Reshaping a minibinder against a DUF4357 domain

A lone cysteine, set in a loop between a serine and an asparagine, marks the binding site on the target, a DUF4357 domain-containing protein from Actinomycetes. A 63-residue minibinder meets this site mainly with its second helix.

Target sequence: MPVLGVNAIRTGPAIPTSGLADNASPVFTLLHAKAGVDARAQVIGDEFTVLAGSTVRAAWSGVGSAESTQRAYAGYRAQHERLVADGSISVENGTGRVTRDIPFRSPSTAGAIALGRSCNGRIEWTWPGGTYGAWEERDIDV

Starting binder sequence: SPPPAREVFELLLQNMPPENQDAAHMIYDDYRASQRARRRGRPPADYDFPTEEELIRRLEALQ

Computed backbone of the complex, before any changes:
């Protein structure tokens, strides 16, 4: 996968670690300007990792129309609250700032925490080559 | 043989109310991540999607 051209513009291409991280993922972006969300993520060590400096929602605000949907959100709401409580998300003026790289289990969980609501992260996280979902399914190790 | 979880998920998604489709994708993504973690060792304690049957039950509840 020839990510070097894209990475050269944003992350620096031929730095001391390039030979050690040949399988590094693109930097994915989640931008929802009206919500105040401007986040970046990268797959690091098989974990979808939201990068420090990202701007995310200050709190979980997703509401479901059904009780089963609300029950499904309880864990994600608690995770968001825990990240705020331990300082990983710093809340100022109703906006959250990611203070350290935060690994998530999936791109959808990462997107949901960033947006404060349910999220199809496979579509919402993008890079110049397309969506995370398309990138993940490319099987670039052949 | 039983249909793959992806095919069951896609079938259930076709009948999903639009407002619940993001939640369905989120739950399925976490299931896939749980399966991957299980193959490498025990899943994390704070994420517990242990079986395909539980996945299907949660997806059906969103319909």
């Amino acid at each position: 996968m020839p990510v070097l051209g894209v990475n050269a513009i944003r992350t620096g291409p031929a730095i001391p670690t390039s030979g050690l991280a040949d399988n590094a993922s693109p930097v994915f972006t989640l931008l929802h300007a009206k919500a105040g969300v401007d986040a970046r993520a990268q797959v690091i060590g098989d974990e979808f990792t939201v990068l420090a400096g990202s701007t995310v929602r200050a709190a979980w605000s997703g509401v479901g129309s059904a009780e089963s949907t609300q029950r499904a959100y309880a864990g994600y709401r608690a995770q968001h609250e825990r990240l705020v409580a331990d300082g990983s998300i710093s809340v100022e003026n109703g906006t959250g700032r990611v203070t350290r790289d935060i690994p998530f289990r999936s791109p959808s969980t990462a997107g949901a925490i960033a947006l404060g609501r349910s999220c199809n992260g496979r579509i919402e996280w993008t890079w110049p080559g397309g969506t995370y979902g398309a990138w993940e399914e490319r099987d670039i190790d052949v | 043989s039983p249909p793959p979880a992806r095919e069951v998920f896609e079938l259930l998604l076709q009948n999903m109310p639009p407002e619940n489709q993001d939640a369905a994708h989120m739950i399925y993504d976490d299931y896939r991540a749980s399966q991957r973690a299980r193959r490498r060792g025990r899943p994390p304690a704070d994420y517990d999607f242990p079986t395909e049957e539980e996945l299907i039950r949660r997806l059906e509840a969103l319909q």

Nothing here has been measured: every structure and every change in binding is a computed prediction. Each design applies substitutions to the running best, initially the starting binder, and is compared with it. Residues belong to the binder unless marked as the target's.

The first design combines N20D, M26F, I27V and Y47M. On the second helix, N20 and I27 only graze the target, while M26 rests against the target's Y73, Y76, S108 and S118. Y47, in the following loop, lies against the target's R105. These substitutions yield a far looser predicted binder. No reliable bound arrangement emerges, so the contacts cannot show which change is responsible.

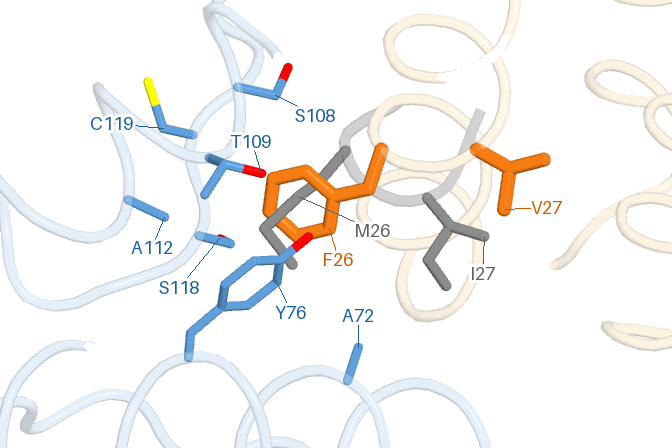
M26F and I27V near the target's Y76, S108 and S118, with old side chains gray, new ones orange and target residues blue. Here and below, any dashes link polar atoms that lie close in one sampled model; some don't hold up in repeat predictions, and the text doesn't count them.

Next come N20Q, M26F, A33Y and R36E. Besides N20 and M26, these replace A33, which touches the target's S106, and R36, which brushes the target's E136. The interface is plausibly less stable in the prediction. F26 reaches the target's T109 and A112, and Y33 hydrogen-bonds to the target's E136, but the binder shifts and D22, H25 and D29 lose packing. The larger rings may displace the helix, and E36 may be repelled by the acid nearby.

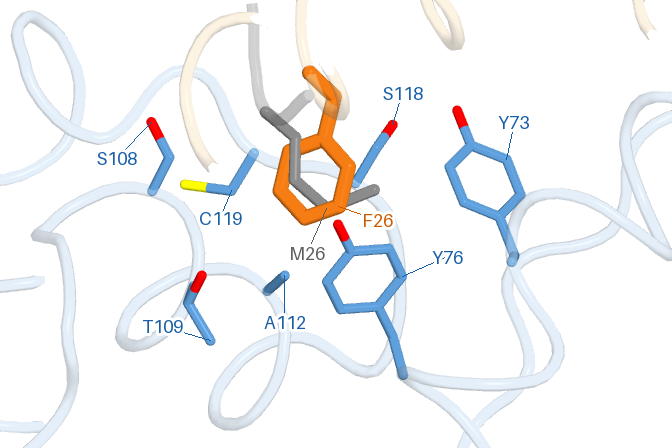
M26F among the target's Y73, Y76, S108, T109, A112 and S118.

Another design brings together H25F, R36A, P44E and L62S. H25 packs and hydrogen-bonds with the target's N120, and L62, on the third helix, leans on the target's T69. R36 contributes little contact and P44 nothing steady. According to the prediction, this variant binds far worse than the running best. Its position on the target is uncertain, and the causes cannot be separated.

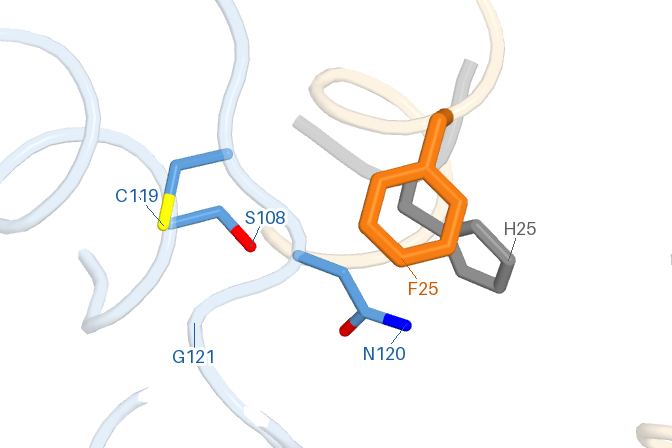
H25F beside the target's S108, C119, N120 and G121.

H25S alone tests the histidine that meets the target's N120. The model predicts that it makes the binder much worse at holding the target, with no dependable placement. Serine can still form hydrogen bonds, but it is probably too short to supply the reach and packing surface of the ring.

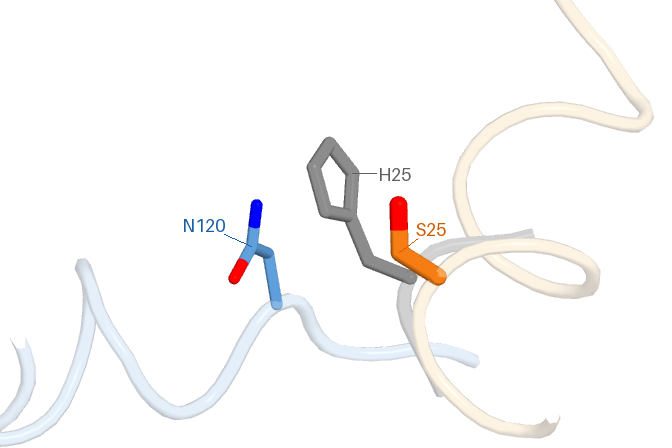
H25S and the target's N120.

The following design carries A23L, R32Y, P44Y and L62Q. A23 touches the target's Y73, and R32 forms a salt bridge with the target's E136 while sitting near the like charge of the target's R122. P44 is free of steady contact, and L62 meets the target's T69. The set yields a much looser binder in the model. Without a trustworthy complex, no individual substitution can be judged.

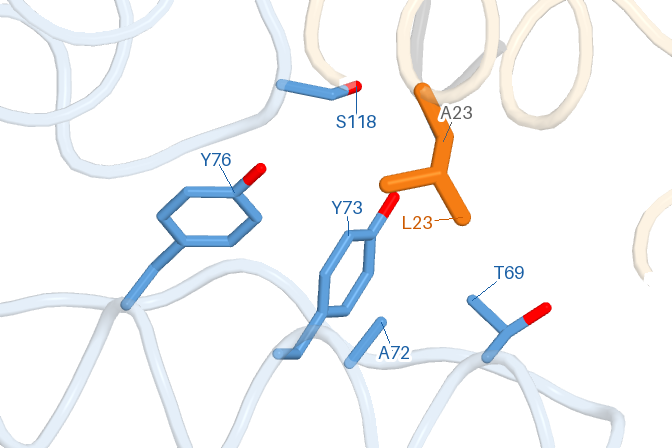
A23L near the target's T69, A72, Y73, Y76 and S118.

H25S, M26Y, Y47W and A61H are then applied together. The first three replace partners of the target's N120, Y76 and R105, respectively, while A61 hydrogen-bonds through its backbone to the target's S68. The modelled interface is plausibly far less stable, and the binder finds no convincing position. H25S does this unaided, so little is learned about its companions.

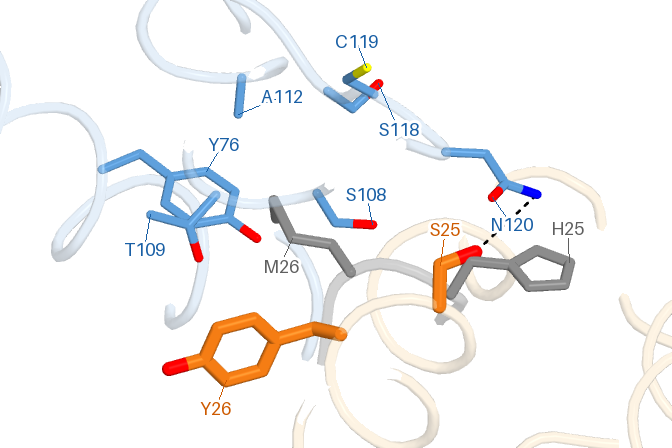
M26Y and H25S with the target's Y76, S108, S118 and N120.

R40N changes an arginine late in the second helix that forms a salt bridge with the target's D46. The variant is predicted to bind worse than the running best. N40 still hydrogen-bonds to that aspartate, but M26 loses touch with the target's Y73. A short, neutral amide seems a poor replacement for a charge pair.

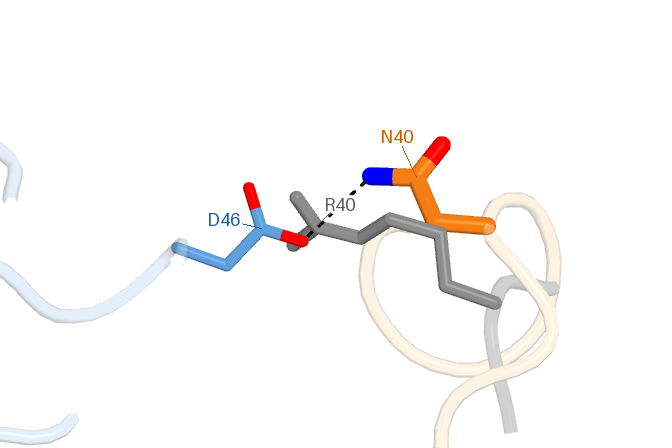
R40N beside the target's D46, with the old binder laid onto the new pose.

A further design joins A23L, A37R, A45S and D46N. A23 rests on the target's Y73, A37 and A45 have no lasting contacts, and the binder's D46 pairs with the target's R82. According to the prediction, these make the binder better at holding the target, and all are carried forward in a new running best.

L23 now covers the target's A72 as well as Y73. R37 and S45 just reach the target's acidic patch at D46 and E47, while N46 gives up the salt bridge. Elsewhere, M26 trades the target's Y73 for A112, Y47 and F49 gain packing on the target's F104 and R105, and D30 loses its hydrogen bond to the target's Y76. More nonpolar contact and a more positive charge near the acids could both help, but no substitution can take the credit alone.

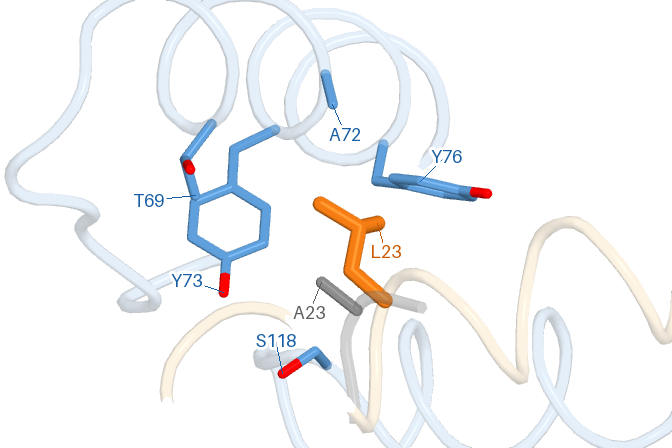
A23L facing the target's T69, A72, Y73, Y76 and S118.

On this new background come E19K, N20L, R42V and F49N. E19 and N20 hydrogen-bond to the target's S65 and T69, respectively. In the loop, R42 forms a salt bridge with the target's D46, and F49 lies on the target's R105. The combination yields a looser predicted binder. K19 and N49 make no steady contact, and L20 and V42 only skim their partners. Losing polar links at both ends of the helix is a likely cost.

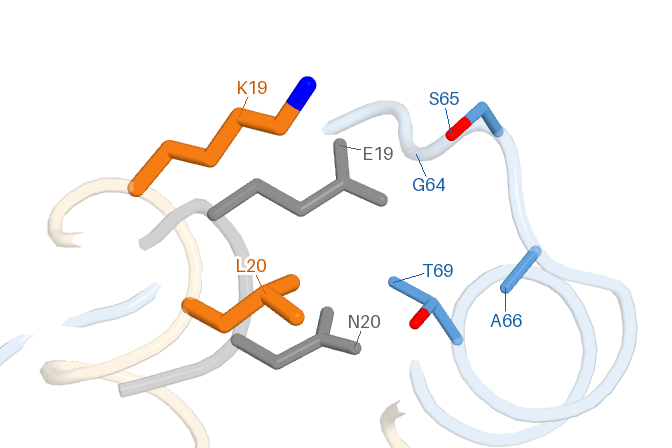
E19K and N20L near the target's G64, S65, A66 and T69.

M26H replaces the methionine nestled among the target's Y76, S108, A112, S118 and C119. The predicted interface is plausibly less stable. H26 hydrogen-bonds to the target's T109 but no longer covers the target's A112, S118 or C119, and E19 and N20 lose their hydrogen bonds. This hollow appears to suit a flexible, nonpolar chain better than a rigid ring, consistent with the designs containing phenylalanine or tyrosine here.

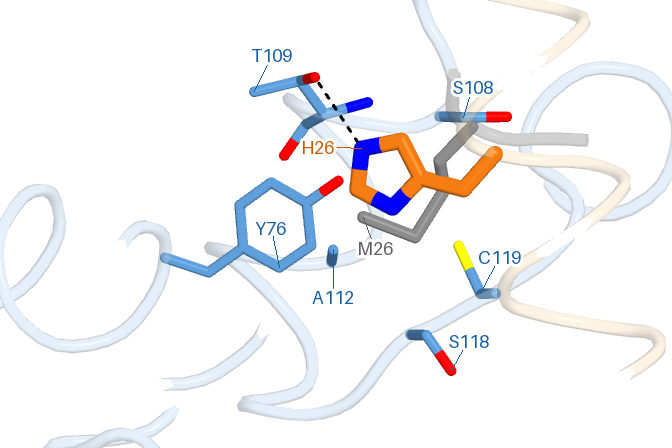
M26H among the target's Y76, S108, T109, A112, S118 and C119.

L62S is now tried by itself, at a leucine that only lightly touches the target's S68 and T69. According to the prediction, the variant binds far worse than the running best. S62 still grazes the target's S68, but the distant Y47 and F49 lose contacts with the target's E47, F104 and R105. The local contacts do not explain so large an effect. Leucine may help hold the binder's own helices in place, which would also fit the earlier designs with polar residues here.

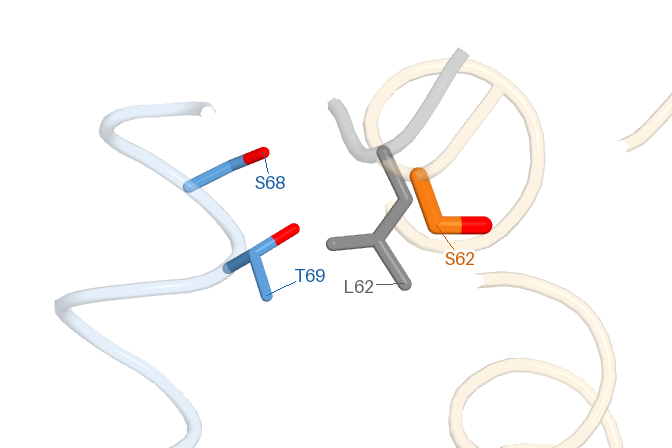
L62S beside the target's S68 and T69.

R36K exchanges an arginine that, in the running best, packs against the target's E136 and forms a salt bridge with it. The binder is predicted to be no better or worse at holding the target, and the change is not kept. K36 retains the salt bridge without the packing, suggesting that either positive side chain serves.

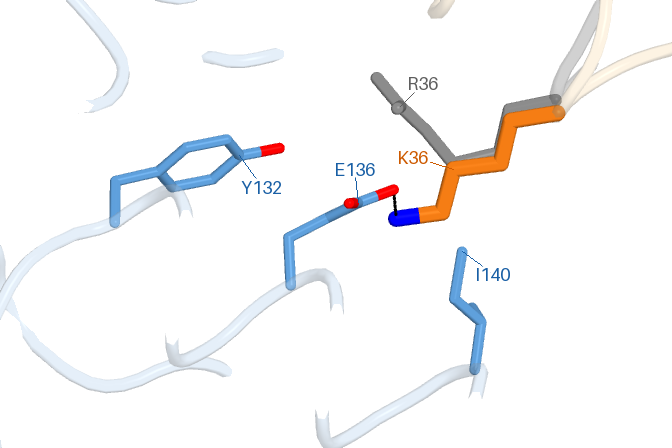
R36K with the target's Y132, E136 and I140.

D22M alters an aspartate lying against the target's S118 and C119. It yields a tighter predicted binder and becomes the running best. M22 keeps those contacts and extends to the target's N120, while E19 gains packing on the target's G64 and T69. Some contacts lapse: L23 with the target's Y73, R32 with the target's E136, and A61 with the target's S68. Methionine probably covers this uncharged loop without the cost of drawing a carboxylate out of water.

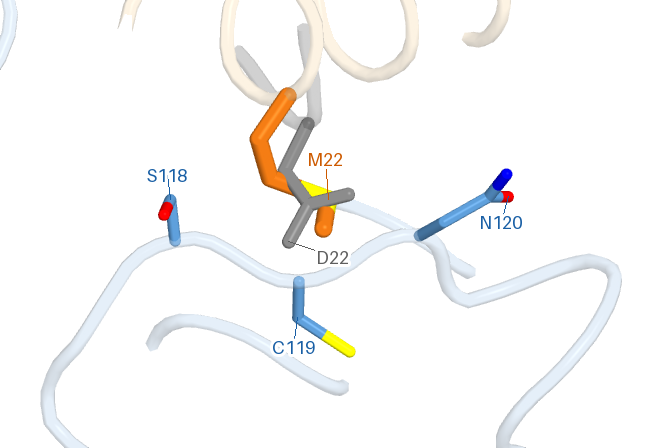
D22M against the target's S118, C119 and N120.

Y47P changes the loop tyrosine, which hydrogen-bonds to the target's E47 and lies against the target's E47, F104 and R105. The interface is plausibly less stable in the model. P47 has no lasting contact with the target. Proline lacks both the broad ring and the hydroxyl, and it may also constrain the loop.

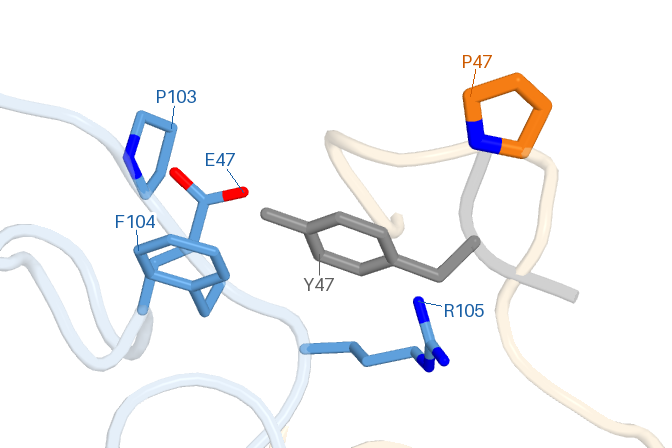
Y47P near the target's E47, P103, F104 and R105.

E53A affects a third-helix glutamate with no steady target contact. The variant is predicted to bind no differently from the running best and is set aside. A53 is likewise out of contact, as expected for a position away from the interface.

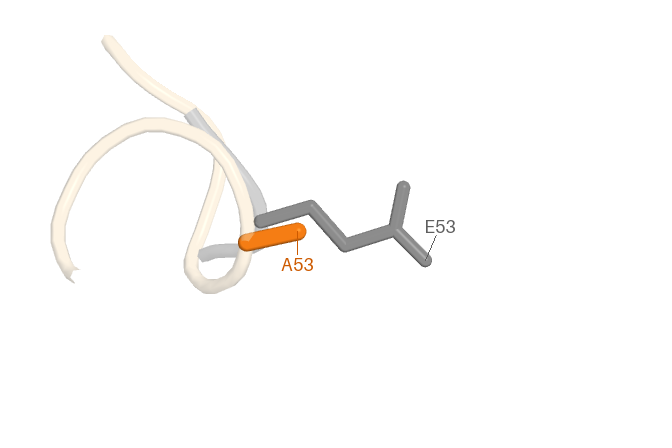
E53A, with no target residue close enough to be drawn.

The next design combines R37Y, R40K, R42K and F49M. R37 brushes the target's D46, R40 and R42 form salt bridges with it, and F49 rests on the target's R105. According to the prediction, the binder becomes far worse at holding the target. K40 keeps its salt bridge, but K42 hydrogen-bonds to the backbone of the target's G45 instead, and M49 loses contact. Y37 packs against the target's D46 and bonds to the backbone of the target's R105, and some contacts return elsewhere. Dismantling the arginine cluster may be costly, though the contacts do not fully explain the size of the drop.

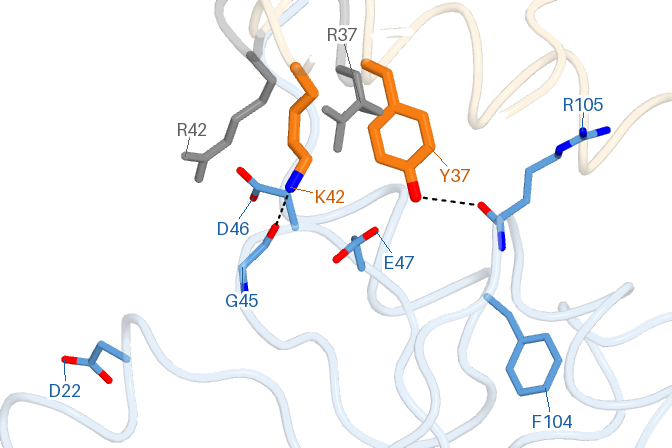
R42K and R37Y around the target's G45, D46, E47 and R105.

F49E isolates the phenylalanine on the target's R105. It yields a predicted binder equivalent to the running best and is not adopted. E49 makes no steady contact, despite the opposite charge nearby. A33, R36 and R37 pick up contacts, while M26 loses the target's A112. The ring appears dispensable, so its loss is an unlikely explanation for the earlier combinations that removed it.

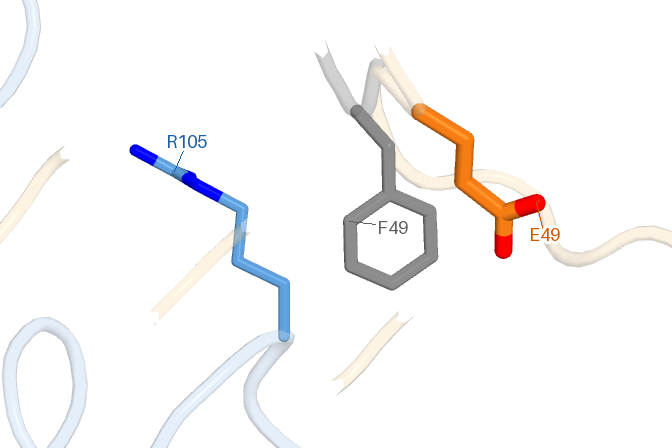
F49E beside the target's R105.

H25Q, R37N, F49Q and R58S follow. H25 packs against the target's N120, R37 skims the target's D46, F49 meets the target's R105, and R58 has no regular partner. The predicted interface is plausibly much less stable. Q25, N37 and S58 only graze the target, and Q49 makes no steady contact. The binder shifts, with E19 gaining contacts while D29 loses packing and a backbone hydrogen bond around the target's S106 to S108. Given the result for H25S, losing the histidine is a reasonable suspect, though it is not isolated here.

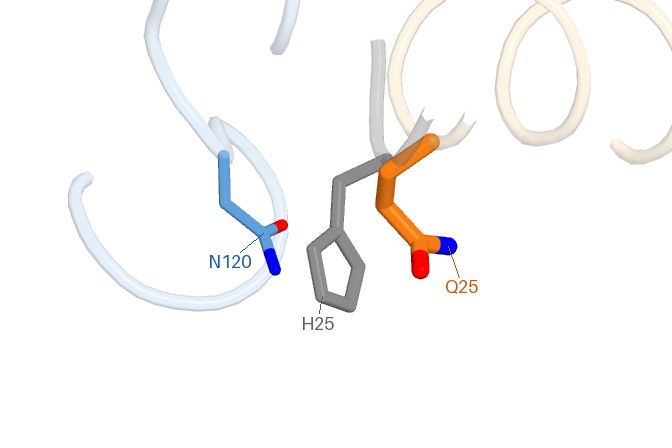
H25Q and the target's N120.

Another set comprises D29Q, R37H, R39N and R40N. D29 sits against the target's S106, P107, S108 and R122, hydrogen-bonding to both the backbone and side chain of that S108. R37 and R40 face the target's D46, and R39 has no steady contact. The variant is predicted to bind far worse than the running best, and no reliable complex emerges. R40N was already unfavorable alone, and disturbing D29 may add to the loss.

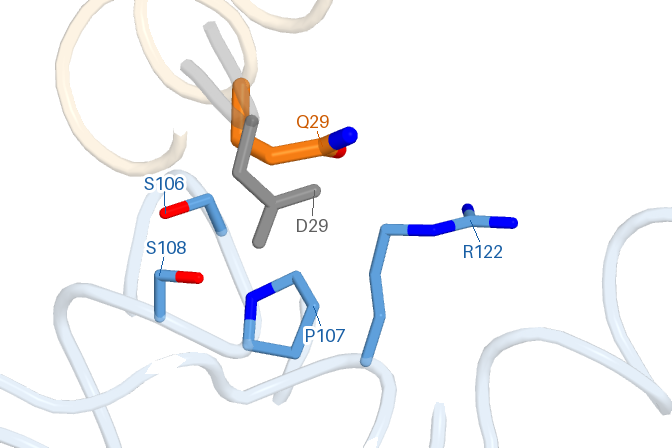
D29Q near the target's S106, P107, S108 and R122.

The best design overall carries D22M, A23L, A37R, A45S and D46N. It is predicted to bind far better than the starting binder, with a confidently modelled interface.

Final binder sequence: SPPPAREVFELLLQNMPPENQMLAHMIYDDYRASQRRRRRGRPPSNYDFPTEEELIRRLEALQ

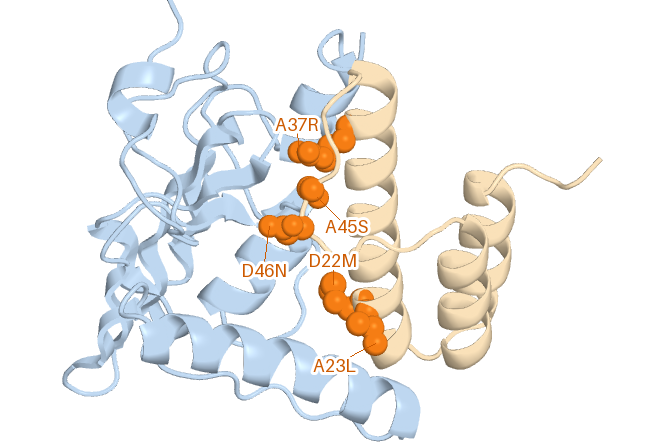
The final complex, with the target pale blue, the binder pale orange and side chains that differ from the start as orange spheres.

For this target, the predictions favor a helix with a largely nonpolar center: methionine at binder position 22 over the target's S118 to N120, histidine at 25 against the target's N120, and methionine at 26 between the target's Y76 and C119. Leucine at 23 fits against the target's T69 and A72, although its benefit is seen only in combination.

Around that center, the modelled interface relies on polar partners, not all tested singly. E19 and N20 bond to the target's S65 and T69, and the acids D29 and D30 engage the target's R105 to T109. The predictions favor arginine or lysine at 36 for the target's E136, arginines at 40 and 42 for the target's D46, and tyrosine at 47 across the target's E47, F104 and R105. Positions 49 and 53 tolerate the single changes tried. The predictions argue against replacing H25, putting rings at 26, neutralizing R40, placing proline at 47, or making L62 polar, however little that leucine touches the target.